Biochemist: What surface of thioredoxin-1 from Inbricusvirus inbricus does this antibody Fv cover? These are the sequences, numbered sequentially along each chain.

Target: MTREEFDNAVAVGPKLMVRFTASWCGPCKVYGPVFDEVLDKHPEVNTLVIDADSNKELCASLGVRGLPTTMRFENGALYSTKVGSLTAGQLETILAG

Starting design: VH: EVQLQESGAELVRPGTSVKMSCKAAGYIFIRYNLGWVKQRPGHGLEWIGDINLLIGSVNYNEKFKGKATLTADTSSSTAYMQLSSLTSEDSALYYCARAVRHSPGIYAYWGQGTLVTVSA VL: DIVMTQSPASLSASVGETVTITCRASENIYTDLTWYQQKQGKSPQLLVYNADTLAEGVPSRFSGSGSGTQFSLKINSLQPEDFGSYYCQHYSEYPYTFGTGTKLEIK

Predicted starting complex, target first:
């Protein structure tokens, strides 16, 4: 995914949640289902999953250094970034802020 | 209530093309990747490719580049696969499948399959 | 492409028996592996993802294990509804590939 393609995805809707992951990331495996469970309750929020190994340049340009990383974009702008596996409550807090 | 309804069986001649559909219901179409899978007796399951509906990008198994074309109409929540230059090797059951949100490769929901029979 | 090889190709067993089927990847896929069940005339159904996580609604008599290149699906105390075909699939990188399949038949 190019940076241009990513920026286009950010522009699609008013709110986008992006999750950065990798095949080798153990905590990412536990986090994925939690992310799905929470986001299924928020039909207005778009989501995007980015594999860090296949998107090293994109990750560098976005400042992604650890996995998992969750980013919320709102109206085309980065609103928040959280590193690490989040609980359902932490995800709801990010969605509400 | 997630549903993937695929189009009906096709009986077609070699050298022609066929276009099948996969209509999604019960969820927000652009939020999930859709994959396409071929099943032939004696050959198991083969991954054809997938489409990311949020960004419109398609990934093909190299084996199916030039054979399969994946498209979608987001206004009707319908994905399409066209197969070109049909041969007897293309006679198969074709599934669409929806990925979970956290991984594009985990297919939690499957259509019922479209049977394509290529016969002279 | 990562080649997924299942063993055995077919297996006969009785209701109440415990069976194990295996899946080998030609390259490291970490834990990026699903198991699907396909009953005769039906679509595949997701049983296991991430190598060892049961999909929602799947009975606890199913269990997945493994990492790297060696994976197993174990079915304890077979029930009549468990007979059919089983496929592993990796999703570590494109293209995704499926295993060769294991047909589980009633003895």
């Amino acid at each position: 995914m190019t940076r241009e393609e990513f920026d286009n995805a950010v522009a699609v809707g008013p709110k986008l949640m992006v999750r950065f992951t990798a095949s080798w990331c153990g905590p990412c495996k536990v986090y994925g289902p939690v992310f799905d469970e929470v986001l299924d309750k928020h039909p207005e929020v778009n989501t995007l999953v980015i594999d860090a190994d296949s998107n090293k340049e994109l990750c560098a340009s976005l400042g992604v250094r650890g996995l998992p990383t969750t980013m919320r974009f709102e109206n085309g702008a980065l609103y928040s970034t959280k590193v690490g596996s989040l609980t359902a409550g932490q995800l709801e807090t990010i969605l509400a802020g | 209530e997630v549903q993937l309804q695929e189009s009906g069986a096709e009986l077609v001649r070699p050298g022609t093309s066929v276009k099948m559909s996969c209509k999604a219901a019960g969820y927000i179409f652009i939020r999930y990747n859709l994959g396409w899978v071929k099943q032939r007796p004696g050959h198991g399951l083969e991954w054809i490719g997938d489409i990311n509906l949020l960004i419109g990008s398609v990934n093909y198994n190299e084996k199916f580049k030039g054979k399969a074309t994946l498209t979608a109409d987001t206004s009707s929540s319908t994905a399409y696969m066209q197969l070109s230059s049909l041969t007897s090797e293309d006679s198969a059951l074709y599934y669409c499948a929806r990925a979970v949100r956290h991984s594009p490769g985990i297919y939690a929901y499957w259509g019922q399959g479209t049977l394509v029979t290529v016969s002279a | 492409d990562i080649v997924m090889t299942q063993s055995p190709a077919s297996l006969s067993a009785s209701v109440g028996e415990t069976v194990t089927i295996t899946c080998r990847a030609s390259e490291n896929i970490y834990t990026d592996l699903t198991w699907y069940q396909q009953k005769q005339g039906k679509s595949p159904q997701l049983l296991v993802y991430n190598a060892d996580t049961l999909a929602e609604g799947v009975p606890s008599r199913f269990s997945g294990s493994g990492s790297g290149t060696q994976f197993s699906l174990k079915i304890n105390s077979l029930q009549p509804e468990d007979f059919g075909s089983y496929y592993c699939q990796h999703y570590s990188e494109y293209p995704y590939t499926f295993g060769t399949g294991t047909k589980l038949e009633i003895k």

Structural biologist: VH covers the target's helical stretch from Gly32 to Asp40, the loop around Pro43, the following strand and the nearby Ala9 and Val12. VL reaches the target's Ser23, Trp24, Lys29 and Pro33. Every structure and outcome here comes from computational prediction of the interface, not from measurement.

Biochemist: VH Arg31, in CDR-H1, hydrogen-bonds to the target backbone at Pro43 and Val45. Which direction does affinity move with R31K?

Structural biologist: Predicted affinity stays about level. Lysine keeps those bonds and adds one to the target's His42 backbone, while VH Arg101 loses its bonds to Val45 and Thr47. Either long, positive donor seems to suit this loop. The starting design remains the incumbent, our best so far.

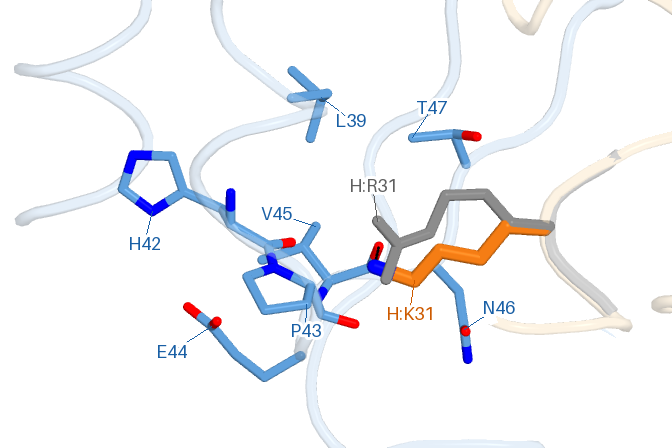
VH R31K beside the target's His42, Pro43 and Val45, with the old side chain gray, the new one orange and target residues blue. Only one of the repeated predictions is pictured each time, with dashes for its possible hydrogen bonds; the text goes by what most predictions agree on, which may be fewer bonds.

Biochemist: VH Ile55, in CDR-H2, rests against the target's Ala9. Assess whether I55F damages binding.

Structural biologist: It does; predicted binding suffers. No reliable pose emerges, so I can only guess that the ring is too bulky against that helix. Isoleucine stays.

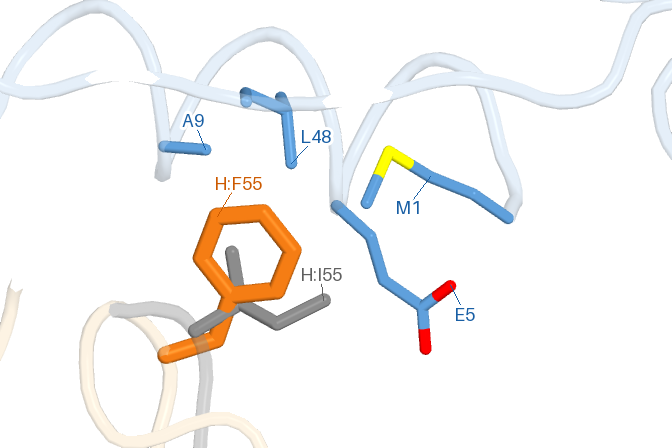
VH I55F near the target's Glu5, Ala9 and Leu48.

Biochemist: VL Ser92, in CDR-L3, just grazes the target's Ser23. Does S92V undermine what the incumbent does well?

Structural biologist: No, the prediction says it builds on it, and this becomes the incumbent. Valine only grazes Ser23 too, so the contacts don't explain the gain.

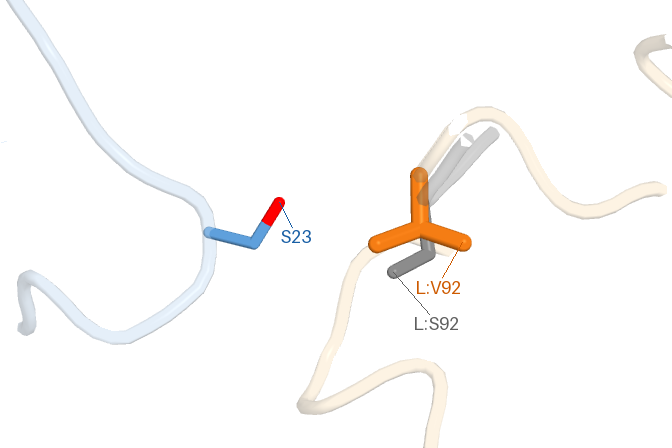
VL S92V near the target's Ser23.

Biochemist: VL Asp32, in CDR-L1, hydrogen-bonds to the target's Ser23 and forms a salt bridge with Lys29. Help me understand how D32Q affects recognition.

Structural biologist: Predicted recognition suffers badly, and the complex has no trustworthy pose. Glutamine is longer and neutral, so it probably gives up the pairing with Lys29 and fits Ser23 poorly. We keep aspartate.

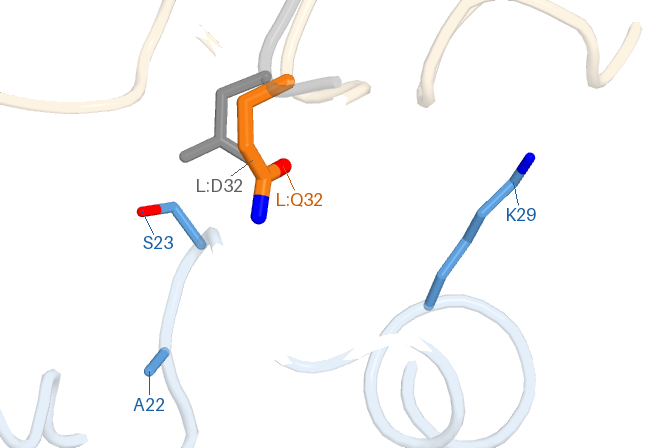
VL D32Q with the target's Ala22, Ser23 and Lys29.

Biochemist: In the same loop, VL Tyr30 lies against the target's Ser23 and Trp24. Determine whether binding rises after Y30T.

Structural biologist: No, it is predicted to fall. Threonine hydrogen-bonds to the Ser23 backbone and Lys29, and VL Thr31 also reaches Lys29, but the Trp24 contact goes and VL Asp32 lets go of Ser23. The new polar contacts apparently cannot replace the ring, so tyrosine stays.

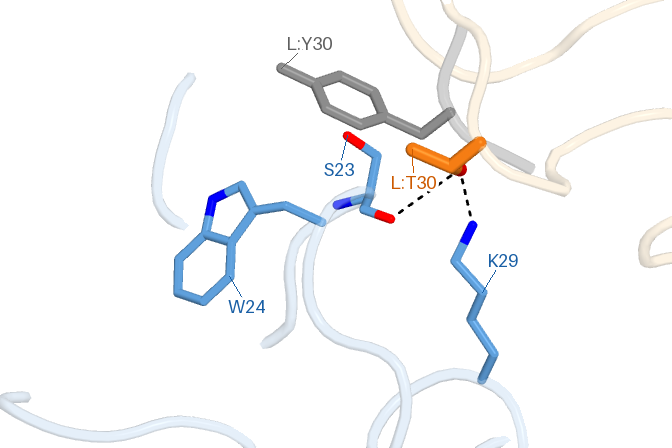
VL Y30T with the target's Ser23, Trp24 and Lys29.

Biochemist: VH Val100, in CDR-H3, only brushes the target's Asp36. So if I introduce V100K, does binding go down?

Structural biologist: Yes, it drops steeply in the prediction, with no dependable pose. A nearby acid might seem to invite lysine, but the loop may need a compact, nonpolar residue here. Valine remains.

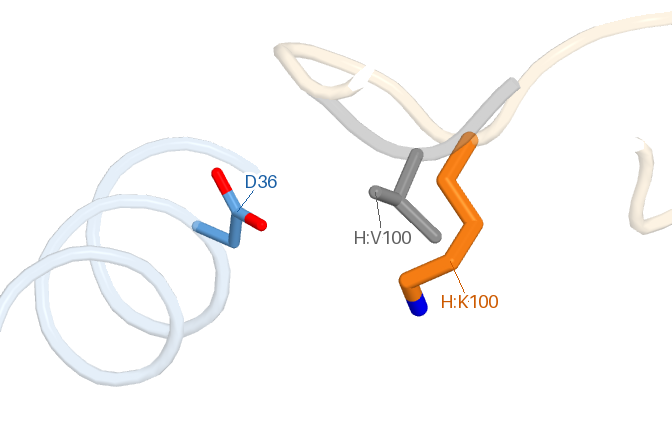
VH V100K near the target's Asp36.

Biochemist: In the incumbent, VH Arg31 bonds to the target's Pro43 backbone and leans on Pro43, Val45 and Asn46. Which way does affinity move with R31Y?

Structural biologist: Downward, as modelled. Tyrosine keeps those contacts and bonds to the Val45 backbone too, but VH Leu54 comes away from the target's Ala9 and Val12. Perhaps the rigid, neutral ring shifts the binder where flexible, positive side chains do not. Arginine stays.

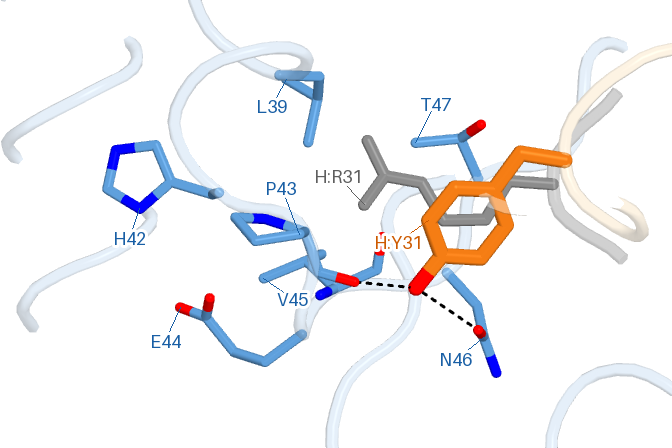
VH R31Y with the target's Pro43, Val45 and Asn46.

Biochemist: VH Ser103, in CDR-H3, makes glancing contact with the target's Val49. Does S103E damage binding?

Structural biologist: It doesn't; predicted binding improves, and the mutation joins the incumbent. Glutamate only skims the target's Arg19, and VL Asn50 loses contact with Lys29. Longer-range attraction to Arg19 could help, but no salt bridge appears, so the cause is uncertain.

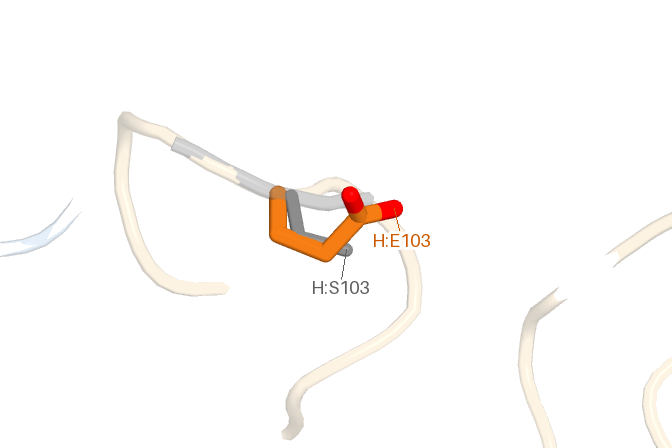
VH S103E, with no target residue close enough to be drawn.

Biochemist: VH Arg101, also in CDR-H3, lies against the target's Leu39 and Thr47, hydrogen-bonding to Thr47 and the backbone of Leu39 and Val45. Does R101G undermine the incumbent?

Structural biologist: No, it strengthens predicted binding, and we carry it forward. The glycine backbone bonds to the target's Asp36. VH Arg31 gives up bonds to Pro43 and Asn46 and moves in, reaching Thr47 and the backbone of Leu39 and His42. I infer that the arginines were competing for one site, which Arg31 serves better alone.

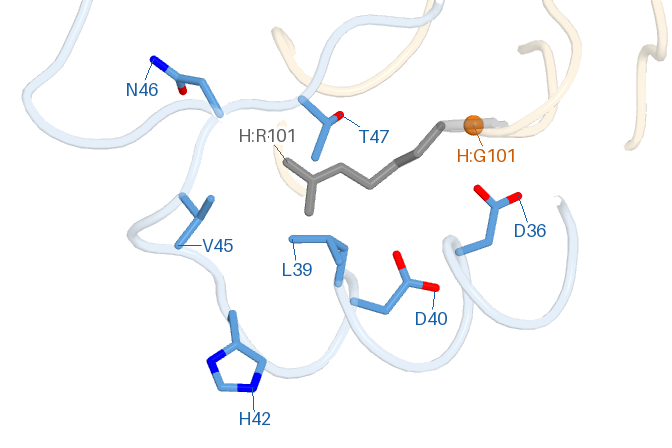
VH R101G with the target's Asp36, Leu39, Val45 and Thr47.

Biochemist: VH Arg31 now bonds to the target backbone at Leu39, His42 and Val45, forms a salt bridge with Asp40 and touches Thr47. What does R31L do to recognition?

Structural biologist: Computed recognition suffers severely, and no convincing pose remains. Leucine has neither charge nor side-chain donors, which this site likely needs all the more with Arg101 gone. We retain arginine.

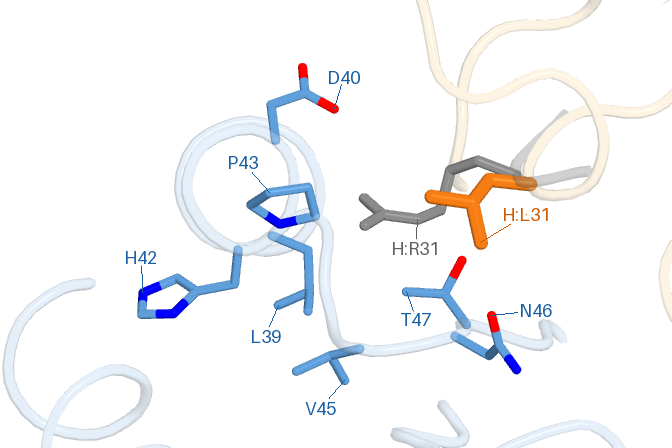
VH R31L, laid onto the earlier design's pose, with the target's Leu39, Asp40, His42 and Val45.

Biochemist: VH His102, in CDR-H3, sits against the target's Gly32, Pro33 and Asp36, while its backbone bonds to Arg19 and Asp36. Does binding rise after H102K?

Structural biologist: No, the predicted fall is large. Lysine keeps the Asp36 bond, touches Thr47 and forms a salt bridge with Asp40, and VH Glu103 forms one with Arg19. But the Gly32 and Pro33 contacts vanish, as do the backbone bonds from this position to Arg19 and from VH Gly101 to Asp36. The ring's fit against the helix seems worth more than the new charge pairs. Histidine stays.

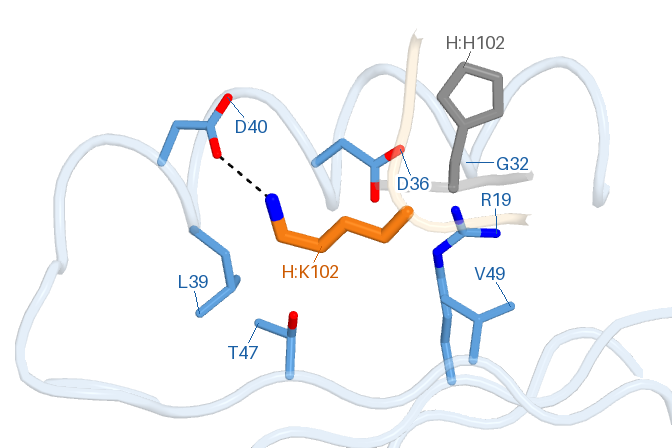
VH H102K with the target's Arg19, Gly32, Asp36 and Asp40.

Biochemist: VH Ile30, in CDR-H1, hardly meets the target's Asn46. If I introduce I30L, does binding go down?

Structural biologist: No, it is expected to hold about steady. Leucine makes no consistent target contact, so this looks like a neutral swap at the rim. The incumbent is unchanged.

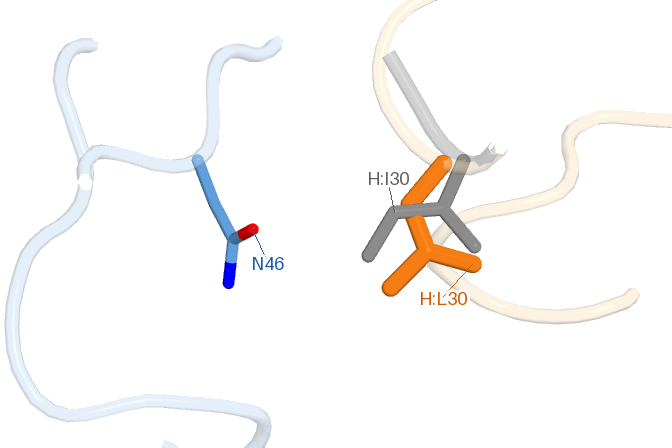
VH I30L near the target's Asn46.

Biochemist: VL Tyr30 still rests on the target's Ser23 and Trp24. Which direction does affinity move with Y30T in the present incumbent?

Structural biologist: Downward again, by prediction. Threonine touches only Ser23, and VL Asp32 no longer nestles against that residue. Both rounds lose the Trp24 contact, which suggests the ring matters in either background, so we keep it.

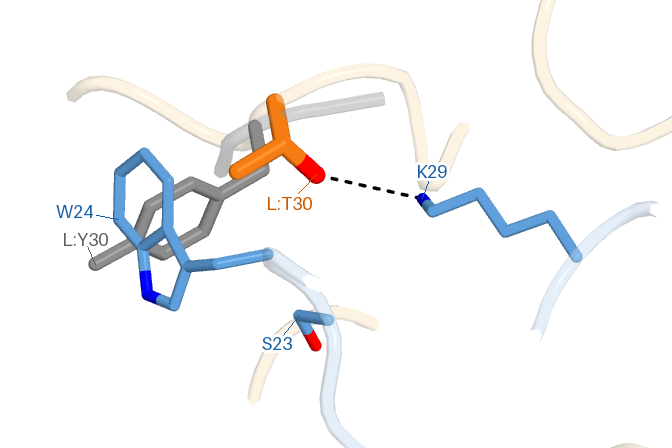
VL Y30T beside the target's Ser23, Trp24 and Lys29.

Biochemist: VH Tyr32, in CDR-H1, hydrogen-bonds to the target's Asp40. Assess whether Y32F damages binding.

Structural biologist: It does; modelled binding weakens. Phenylalanine merely brushes Asp40, though VH Leu54 regains contact with Ala9. Only the hydroxyl is removed, so its bond is the likely loss. Tyrosine is retained.

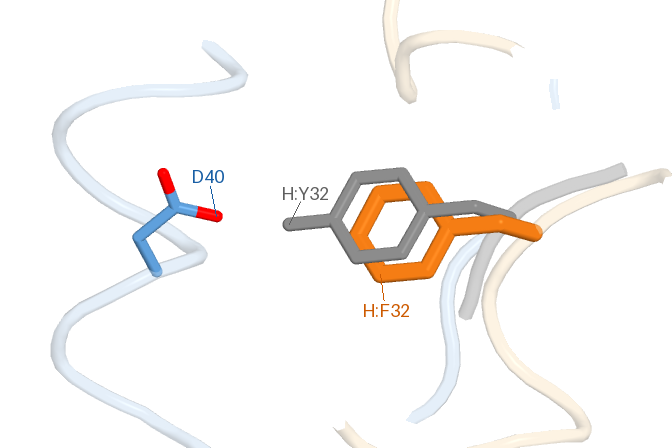
VH Y32F beside the target's Asp40.

Biochemist: With VH Tyr32 still bonded to the target's Asp40, does Y32E undermine the incumbent?

Structural biologist: Yes, heavily, according to the prediction. Glutamate puts a negative charge beside Asp40. VH Arg31, Leu54 and His102 gain contacts with the target's Leu39, Ala9 and Asp36 respectively, but repulsion on top of the lost bond probably outweighs them. Tyrosine stays.

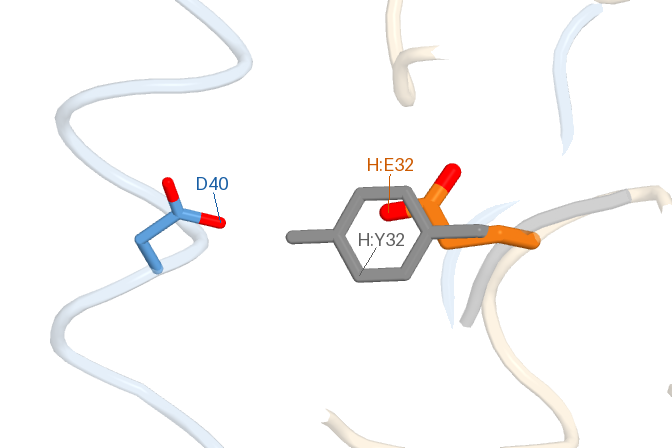
VH Y32E beside the target's Asp40.

Biochemist: Which design comes out best overall?

Structural biologist: The one carrying VL S92V, VH S103E and VH R101G. It is predicted to bind far better than the start, with a confidently modelled interface.

Final design: VH: EVQLQESGAELVRPGTSVKMSCKAAGYIFIRYNLGWVKQRPGHGLEWIGDINLLIGSVNYNEKFKGKATLTADTSSSTAYMQLSSLTSEDSALYYCARAVGHEPGIYAYWGQGTLVTVSA VL: DIVMTQSPASLSASVGETVTITCRASENIYTDLTWYQQKQGKSPQLLVYNADTLAEGVPSRFSGSGSGTQFSLKINSLQPEDFGSYYCQHYVEYPYTFGTGTKLEIK

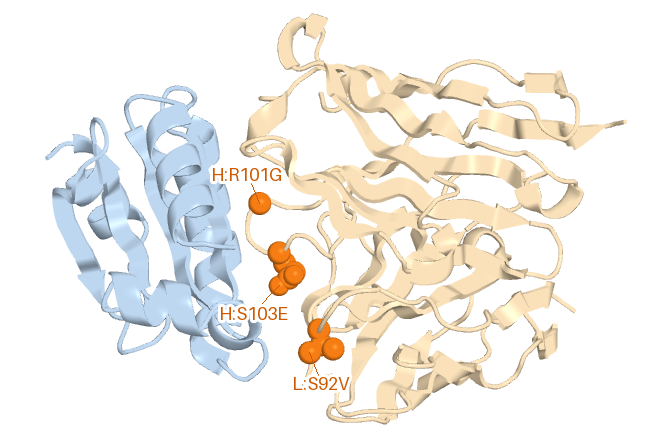
The final complex, with the target pale blue, the binder pale orange and side chains that differ from the start as orange spheres.

Biochemist: So what does this target want from a binder?

Structural biologist: The predictions favor a long, positive donor at VH 31 for the target's Asp40 and the backbone at Leu39, His42 and Val45, with glycine at VH 101 leaving it room. They favor tyrosine's hydroxyl at VH 32 for Asp40, and histidine at VH 102 against Gly32, Pro33 and Asp36. Aliphatic side chains at VH 28, 54 and 55 cover Pro43, Val12, Leu48 and Ala9, though only position 55 is tested. In VL, they favor tyrosine at 30 against Trp24 and aspartate at 32 for Ser23 and Lys29. Valine at VL 92 and glutamate at VH 103 help for less clear reasons.

They argue against an acid facing Asp40, tyrosine or leucine at VH 31, phenylalanine at VH 55, lysine at VH 100 or 102, and glutamine at VL 32. Above all, they discourage trading a well-seated ring for extra hydrogen bonds or salt bridges.